The target was a DUF4158 domain-containing protein from Bacillaceae.

Target sequence: MPDELKLIQTKRGDTKLGFAVLFKFFQCEARFPYHKNEIPKSLIHYLAKQLFGNSDVFEQYNWTGRTISYHRTEIRNYFGFREVVNKL

Starting minibinder: SDSVPVRVTVDGRPITARLPRRFLSPETRRLLGLPAPPVPPLPPDMRRTLPVRLPNGEYIMVTFTLEQLRALREGRRVRAPPRPGYVPKPPDQ

This is the structural model for those sequences.
Amino acid sequence: MPDELKLIQTKRGDTKLGFAVLFKFFQCEARFPYHKNEIPKSLIHYLAKQLFGNSDVFEQYNWTGRTISYHRTEIRNYFGFREVVNKL
Amino acid sequence: SDSVPVRVTVDGRPITARLPRRFLSPETRRLLGLPAPPVPPLPPDMRRTLPVRLPNGEYIMVTFTLEQLRALREGRRVRAPPRPGYVPKPPDQ
């Protein structure tokens, strides 16, 4: 998508790959990963090749900070989803 | 139309349901034989969890393998156990 690629390109270089991984994971799984180990390495390499050619930058993404919280909200809003409470 | 009919079995009952186009990634559209912008394909080990609209208007989330997406493209029935997750907001809201 031109629009999704434009959105990803607005992110800083040190958060761009992490955002892209969250974006495509949500697009494919309709949820965010519960922890970074859940993310297929093939997805990280796929996106790194398109953006940088270096997947090591992914390890610099902060999985417990305000940046990932803003990114999750932005992605949910982009796709028009809302979180389900009391699942199961 | 704005959705694709899919044949699914939900809790053992065969249903014709709808797969809304707005939730399909370009990669998934290509797998289903739908028009898609030019993007590289996702790695083949990625599965697809998609909202499926039931006849009563409710959504369930279904995870499809590549083989199951090919079956849907061919009009075949796919077993669709419900999964927890995010749900779509109503259209245009």

All structures and changes in binding described here were computed, not measured.

## Candidate 1: R48F, Y86W and V87K

Together, R48F, Y86W and V87K rendered the binder far more potent in predicted binding. On strand 3, F48 rested against target C28, which the arginine had only grazed. On strand 5, W86 kept target F26, R31, R76 and F81 and added A30, but lost F32, E83 and the hydrogen bond to R76. K87 lost valine's backbone pairing with target R82. Added aromatic surface may have outweighed these losses, though no mutation could be credited alone. This became the baseline.

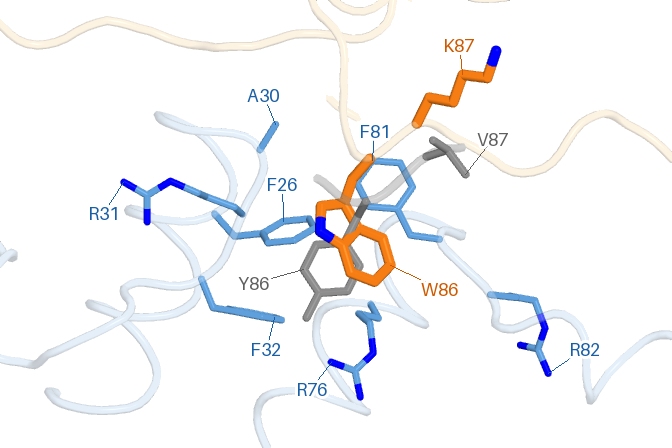
Y86W and V87K near target R31, R76, F81 and R82, with old side chains gray, new ones orange and target residues blue. In every panel, a dashed line is a polar contact in that particular model; the text follows the consensus of the predictions, so the two can differ.

## Candidate 2: W86Y

The reversion W86Y was modeled next, and it appeared to impair binding severely. Tryptophan had spanned target F26, A30, R31, R76 and F81, whereas tyrosine held only R31. The larger ring seemed to matter in this particular background, and W86 stayed.

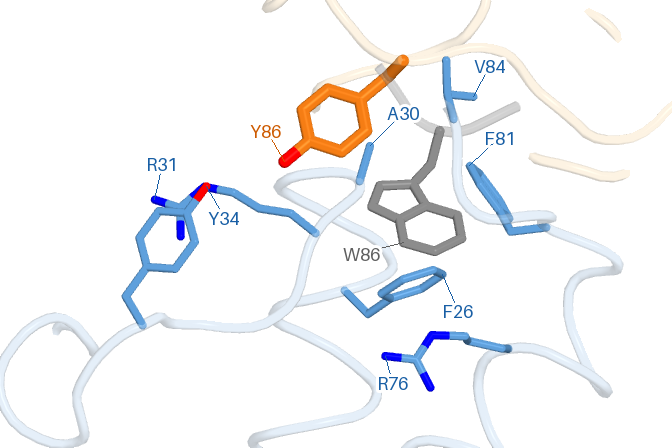
W86Y among target F26, A30, R31, R76 and F81.

## Candidate 3: P26L

With P26L, predicted binding improved. Proline, in helix 1, had touched only target E4; leucine also reached P2 and L5 and made a backbone hydrogen bond to E4. Leucine offers a longer hydrophobic side chain and the amide hydrogen that proline lacks, and either could have helped. The mutation was carried forward.

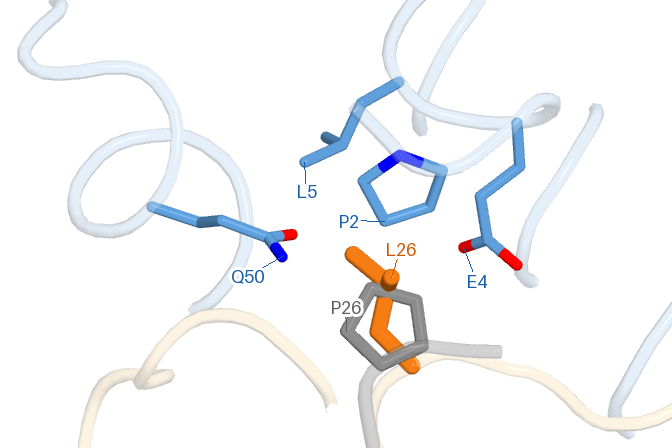
P26L beside target P2, E4 and L5.

## Candidate 4: S25T, L26R and E27G

S25T, L26R and E27G made the binder much less potent in the prediction. It could no longer be placed reliably on the target. In the baseline, L26 had covered target P2 and L5, while E27 formed a salt bridge with target K24 and a hydrogen bond to Y46. Losing these helix 1 side chains was a plausible cause, but S25T in the adjoining loop could also have contributed.

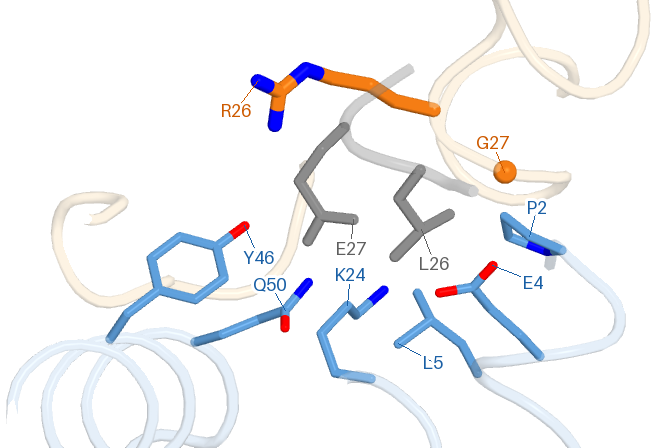
E27G and L26R, overlaid on the baseline's position, near target E4, L5, K24 and Y46.

## Candidate 5: V39D

When V39D was modeled, binding appeared to suffer badly. This loop valine had only brushed target Y46 and Q50, yet the aspartate variant yielded no dependable complex. A partly buried charge might have been costly, but such light contacts did not explain the loss.

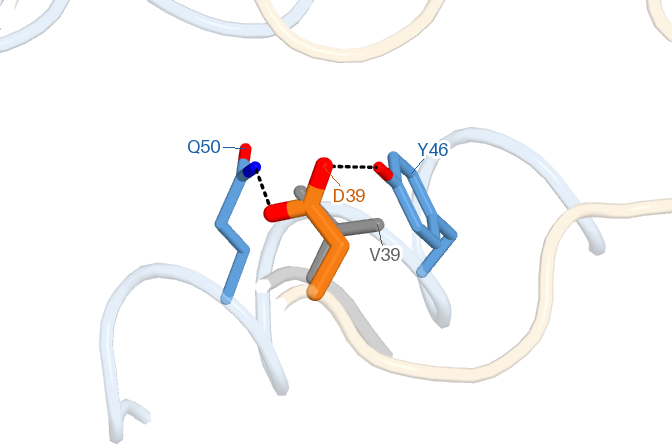
V39D next to target Y46 and Q50.

## Candidate 6: F23M

With F23M, computed binding weakened sharply. The loop phenylalanine had lain against target F79, and with methionine the binder's placement became uncertain. A flexible chain, although hydrophobic, was perhaps a poor substitute for a flat ring against this aromatic surface.

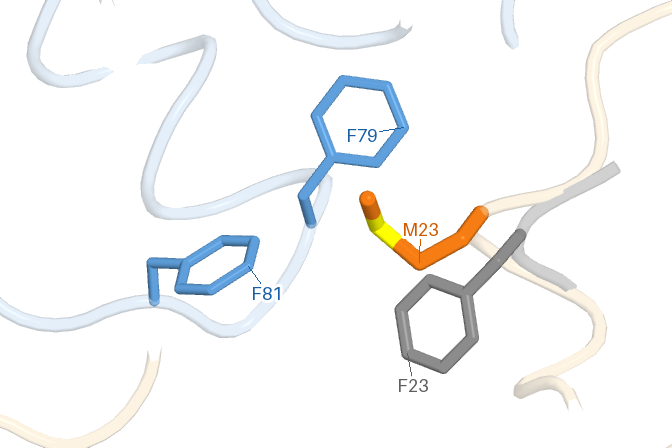
F23M with target F79 and F81.

## Candidate 7: E27S

E27S left the binder far less potent in predicted binding. No convincing bound arrangement emerged. Serine is uncharged and probably too short to replace glutamate's bonds to target K24 and Y46, which suggested that they were worth more than relief from the nearby like charge of target E4.

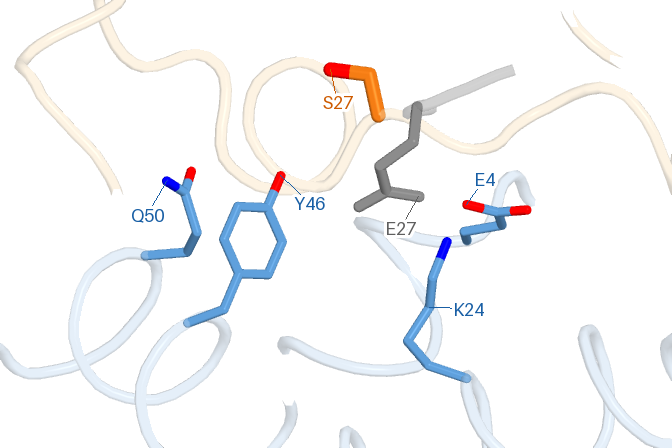
E27S near target E4, K24 and Y46.

## Candidate 8: R29K

The mutation modeled here was R29K, and it appeared to enhance binding. Neither arginine nor lysine at this helix 1 position touched the target consistently, so the contacts offered no explanation. K29 joined the baseline.

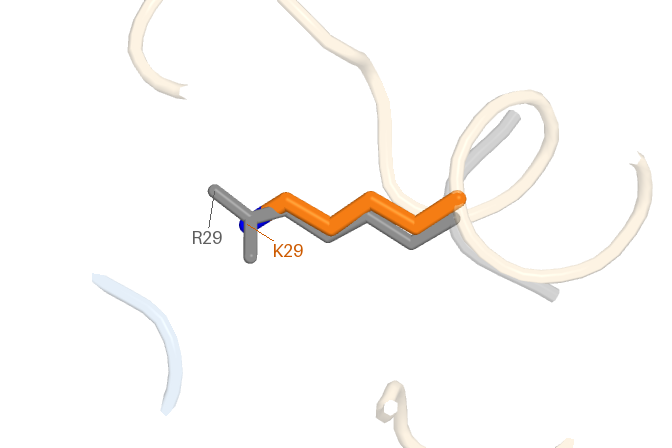
R29K, with no target residue close enough to draw.

## Candidate 9: F48Q

With F48Q, predicted binding fell steeply. Phenylalanine had covered target Q27 and C28, while glutamine kept only C28. Contacts elsewhere also rearranged, and binder L26 lost its hydrogen bond to target E4. Like the original arginine, polar glutamine seemed to cover this patch less well than an aromatic ring.

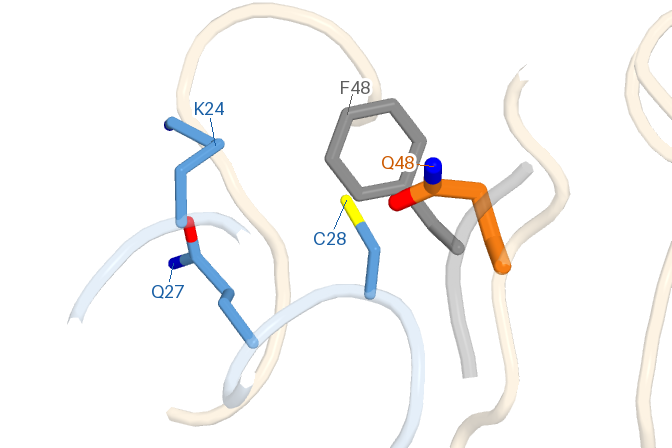
F48Q beside target K24, Q27 and C28.

## Candidate 10: F23L, E27Y and P40M

F23L, E27Y and P40M were predicted to render the binder far less potent. Its position on the target was unresolved. The mutations removed the ring that met target F79 and F81, the charge paired with target K24, and a loop proline lying against target Y46, K49 and Q50. Earlier results made the first two likely contributors; the effect of P40M could not be separated.

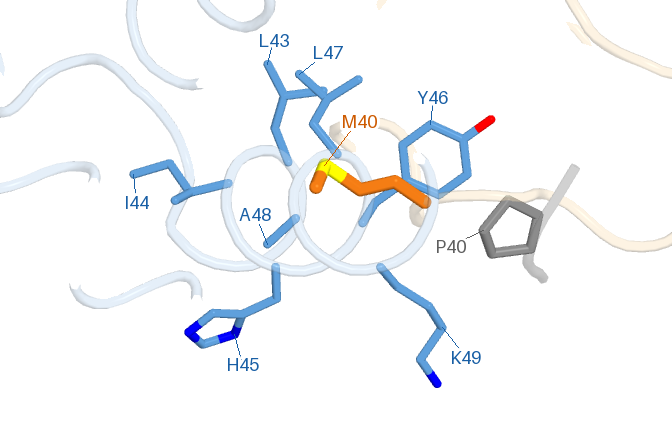
P40M, overlaid on the baseline's position, along target residues L43 to K49.

## Candidate 11: P51V

In the model, P51V appeared to impair binding. The strand 3 proline had leaned on target F81, whereas valine made no lasting contact. Binder F23 also lost target F79 and F81. Despite new hydrogen bonds elsewhere, poorer coverage of this aromatic patch probably accounted for the decline.

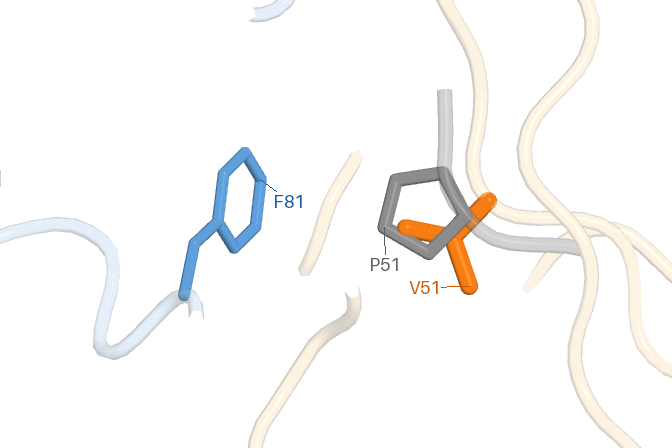
P51V with target F81.

## Candidate 12: T49I

With T49I, modeled binding weakened greatly. Threonine, on strand 3, had paired its backbone with target Q27 and C28 and made a further hydrogen bond to the C28 backbone. Isoleucine touched target C28, E29 and A30 but made none of those bonds. The binder shifted, and its F23 and P51 left target F81. Threonine's hydroxyl may have helped hold the strand in place.

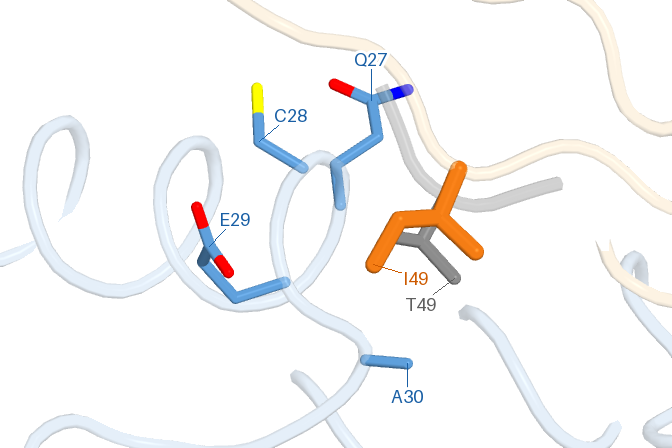
T49I beside target Q27, C28, E29 and A30.

## Candidate 13: W86Y

W86Y, now on a baseline carrying L26 and K29, rendered the binder neither appreciably more nor less potent in the prediction. Tyrosine kept tryptophan's contacts with target R76, F81, R82 and E83, added F26 and R31, and hydrogen-bonded to R76 and, through the backbone, A30. The extra contacts brought no clear gain, and W86 stayed. The contrast with candidate 2 suggested that how the ring settled mattered more than its size.

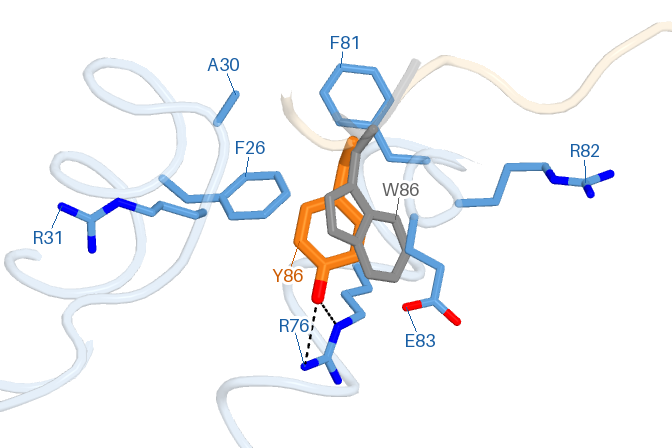
W86Y among target F26, A30, R31, R76 and F81.

## Candidate 14: K89T

Modeling K89T appeared to leave binding essentially unaffected. The loop lysine had lain along target R82, while threonine only skimmed G80 and R82, and binder G85 lost its backbone bond to target V84. These contacts seemed to contribute little. The baseline kept K89.

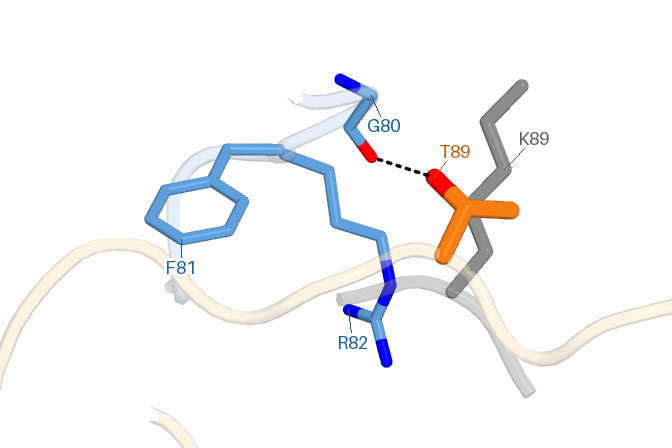
K89T near target G80, F81 and R82.

## Candidate 15: S25H

With S25H, expected binding dropped sharply. Serine had made only glancing contact with target E4, K24 and Q27, and histidine gave no trustworthy complex. There may have been too little room for a ring just before helix 1.

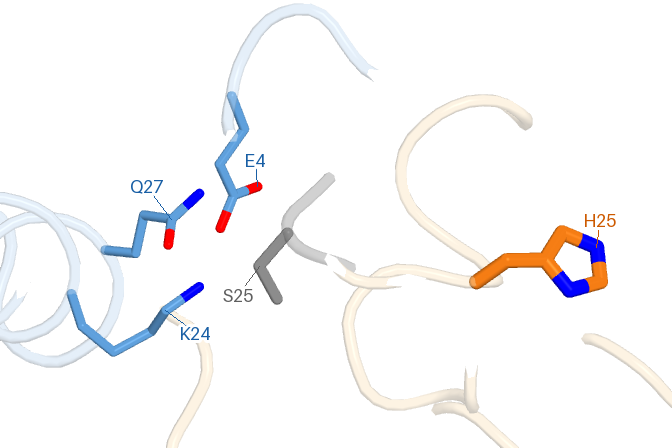
S25H, overlaid on the baseline's position, near target E4, K24 and Q27.

## Candidate 16: L26A, P41K and M61F

L26A, P41K and M61F made the binder far less potent in computed binding. Alanine lost leucine's hold on target P2, E4 and L5. Loop position 41 still only grazed target Y46. On strand 4, F61 kept target F81 and added A30, but binder P51 lost F81. Shortening L26 was a plausible cause, though it was not tested alone.

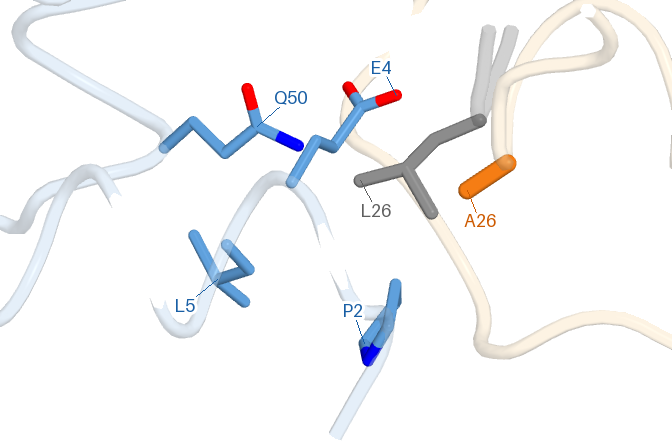
L26A beside target P2, E4 and L5.

## The final design

The best design was candidate 8, which carried P26L, R29K, R48F, Y86W and V87K and was predicted to bind far better than the start.

Final sequence: SDSVPVRVTVDGRPITARLPRRFLSLETKRLLGLPAPPVPPLPPDMRFTLPVRLPNGEYIMVTFTLEQLRALREGRRVRAPPRPGWKPKPPDQ

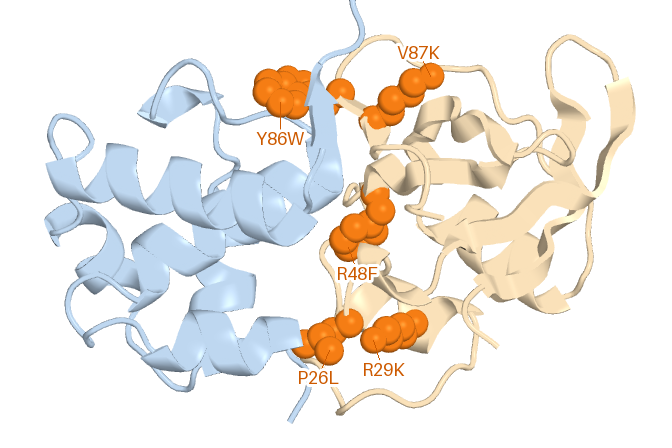
The final complex, with the target pale blue, the binder pale orange and side chains that differ from the start as orange spheres.

The predictions favored hydrophobic coverage of this target, secured by a few polar anchors. Binder F23, P51, M61, W86 and P88 gathered around target F81, with phenylalanine preferred at 23 and proline at 51. Tryptophan was the safer ring at 86, since tyrosine matched it in only one background. Leucine at binder position 26 suited target P2 and L5, and an aromatic ring at 48 suited target Q27 and C28. The anchors were binder E27, whose carboxylate met target K24 and Y46, and binder T49, hydrogen-bonded to the target backbone.

The predictions argued against removing either anchor, putting a polar side chain at binder position 48, or assuming that a light contact could be changed freely: position 89 tolerated threonine, but bulk at 25 and a negative charge at 39 were both very costly.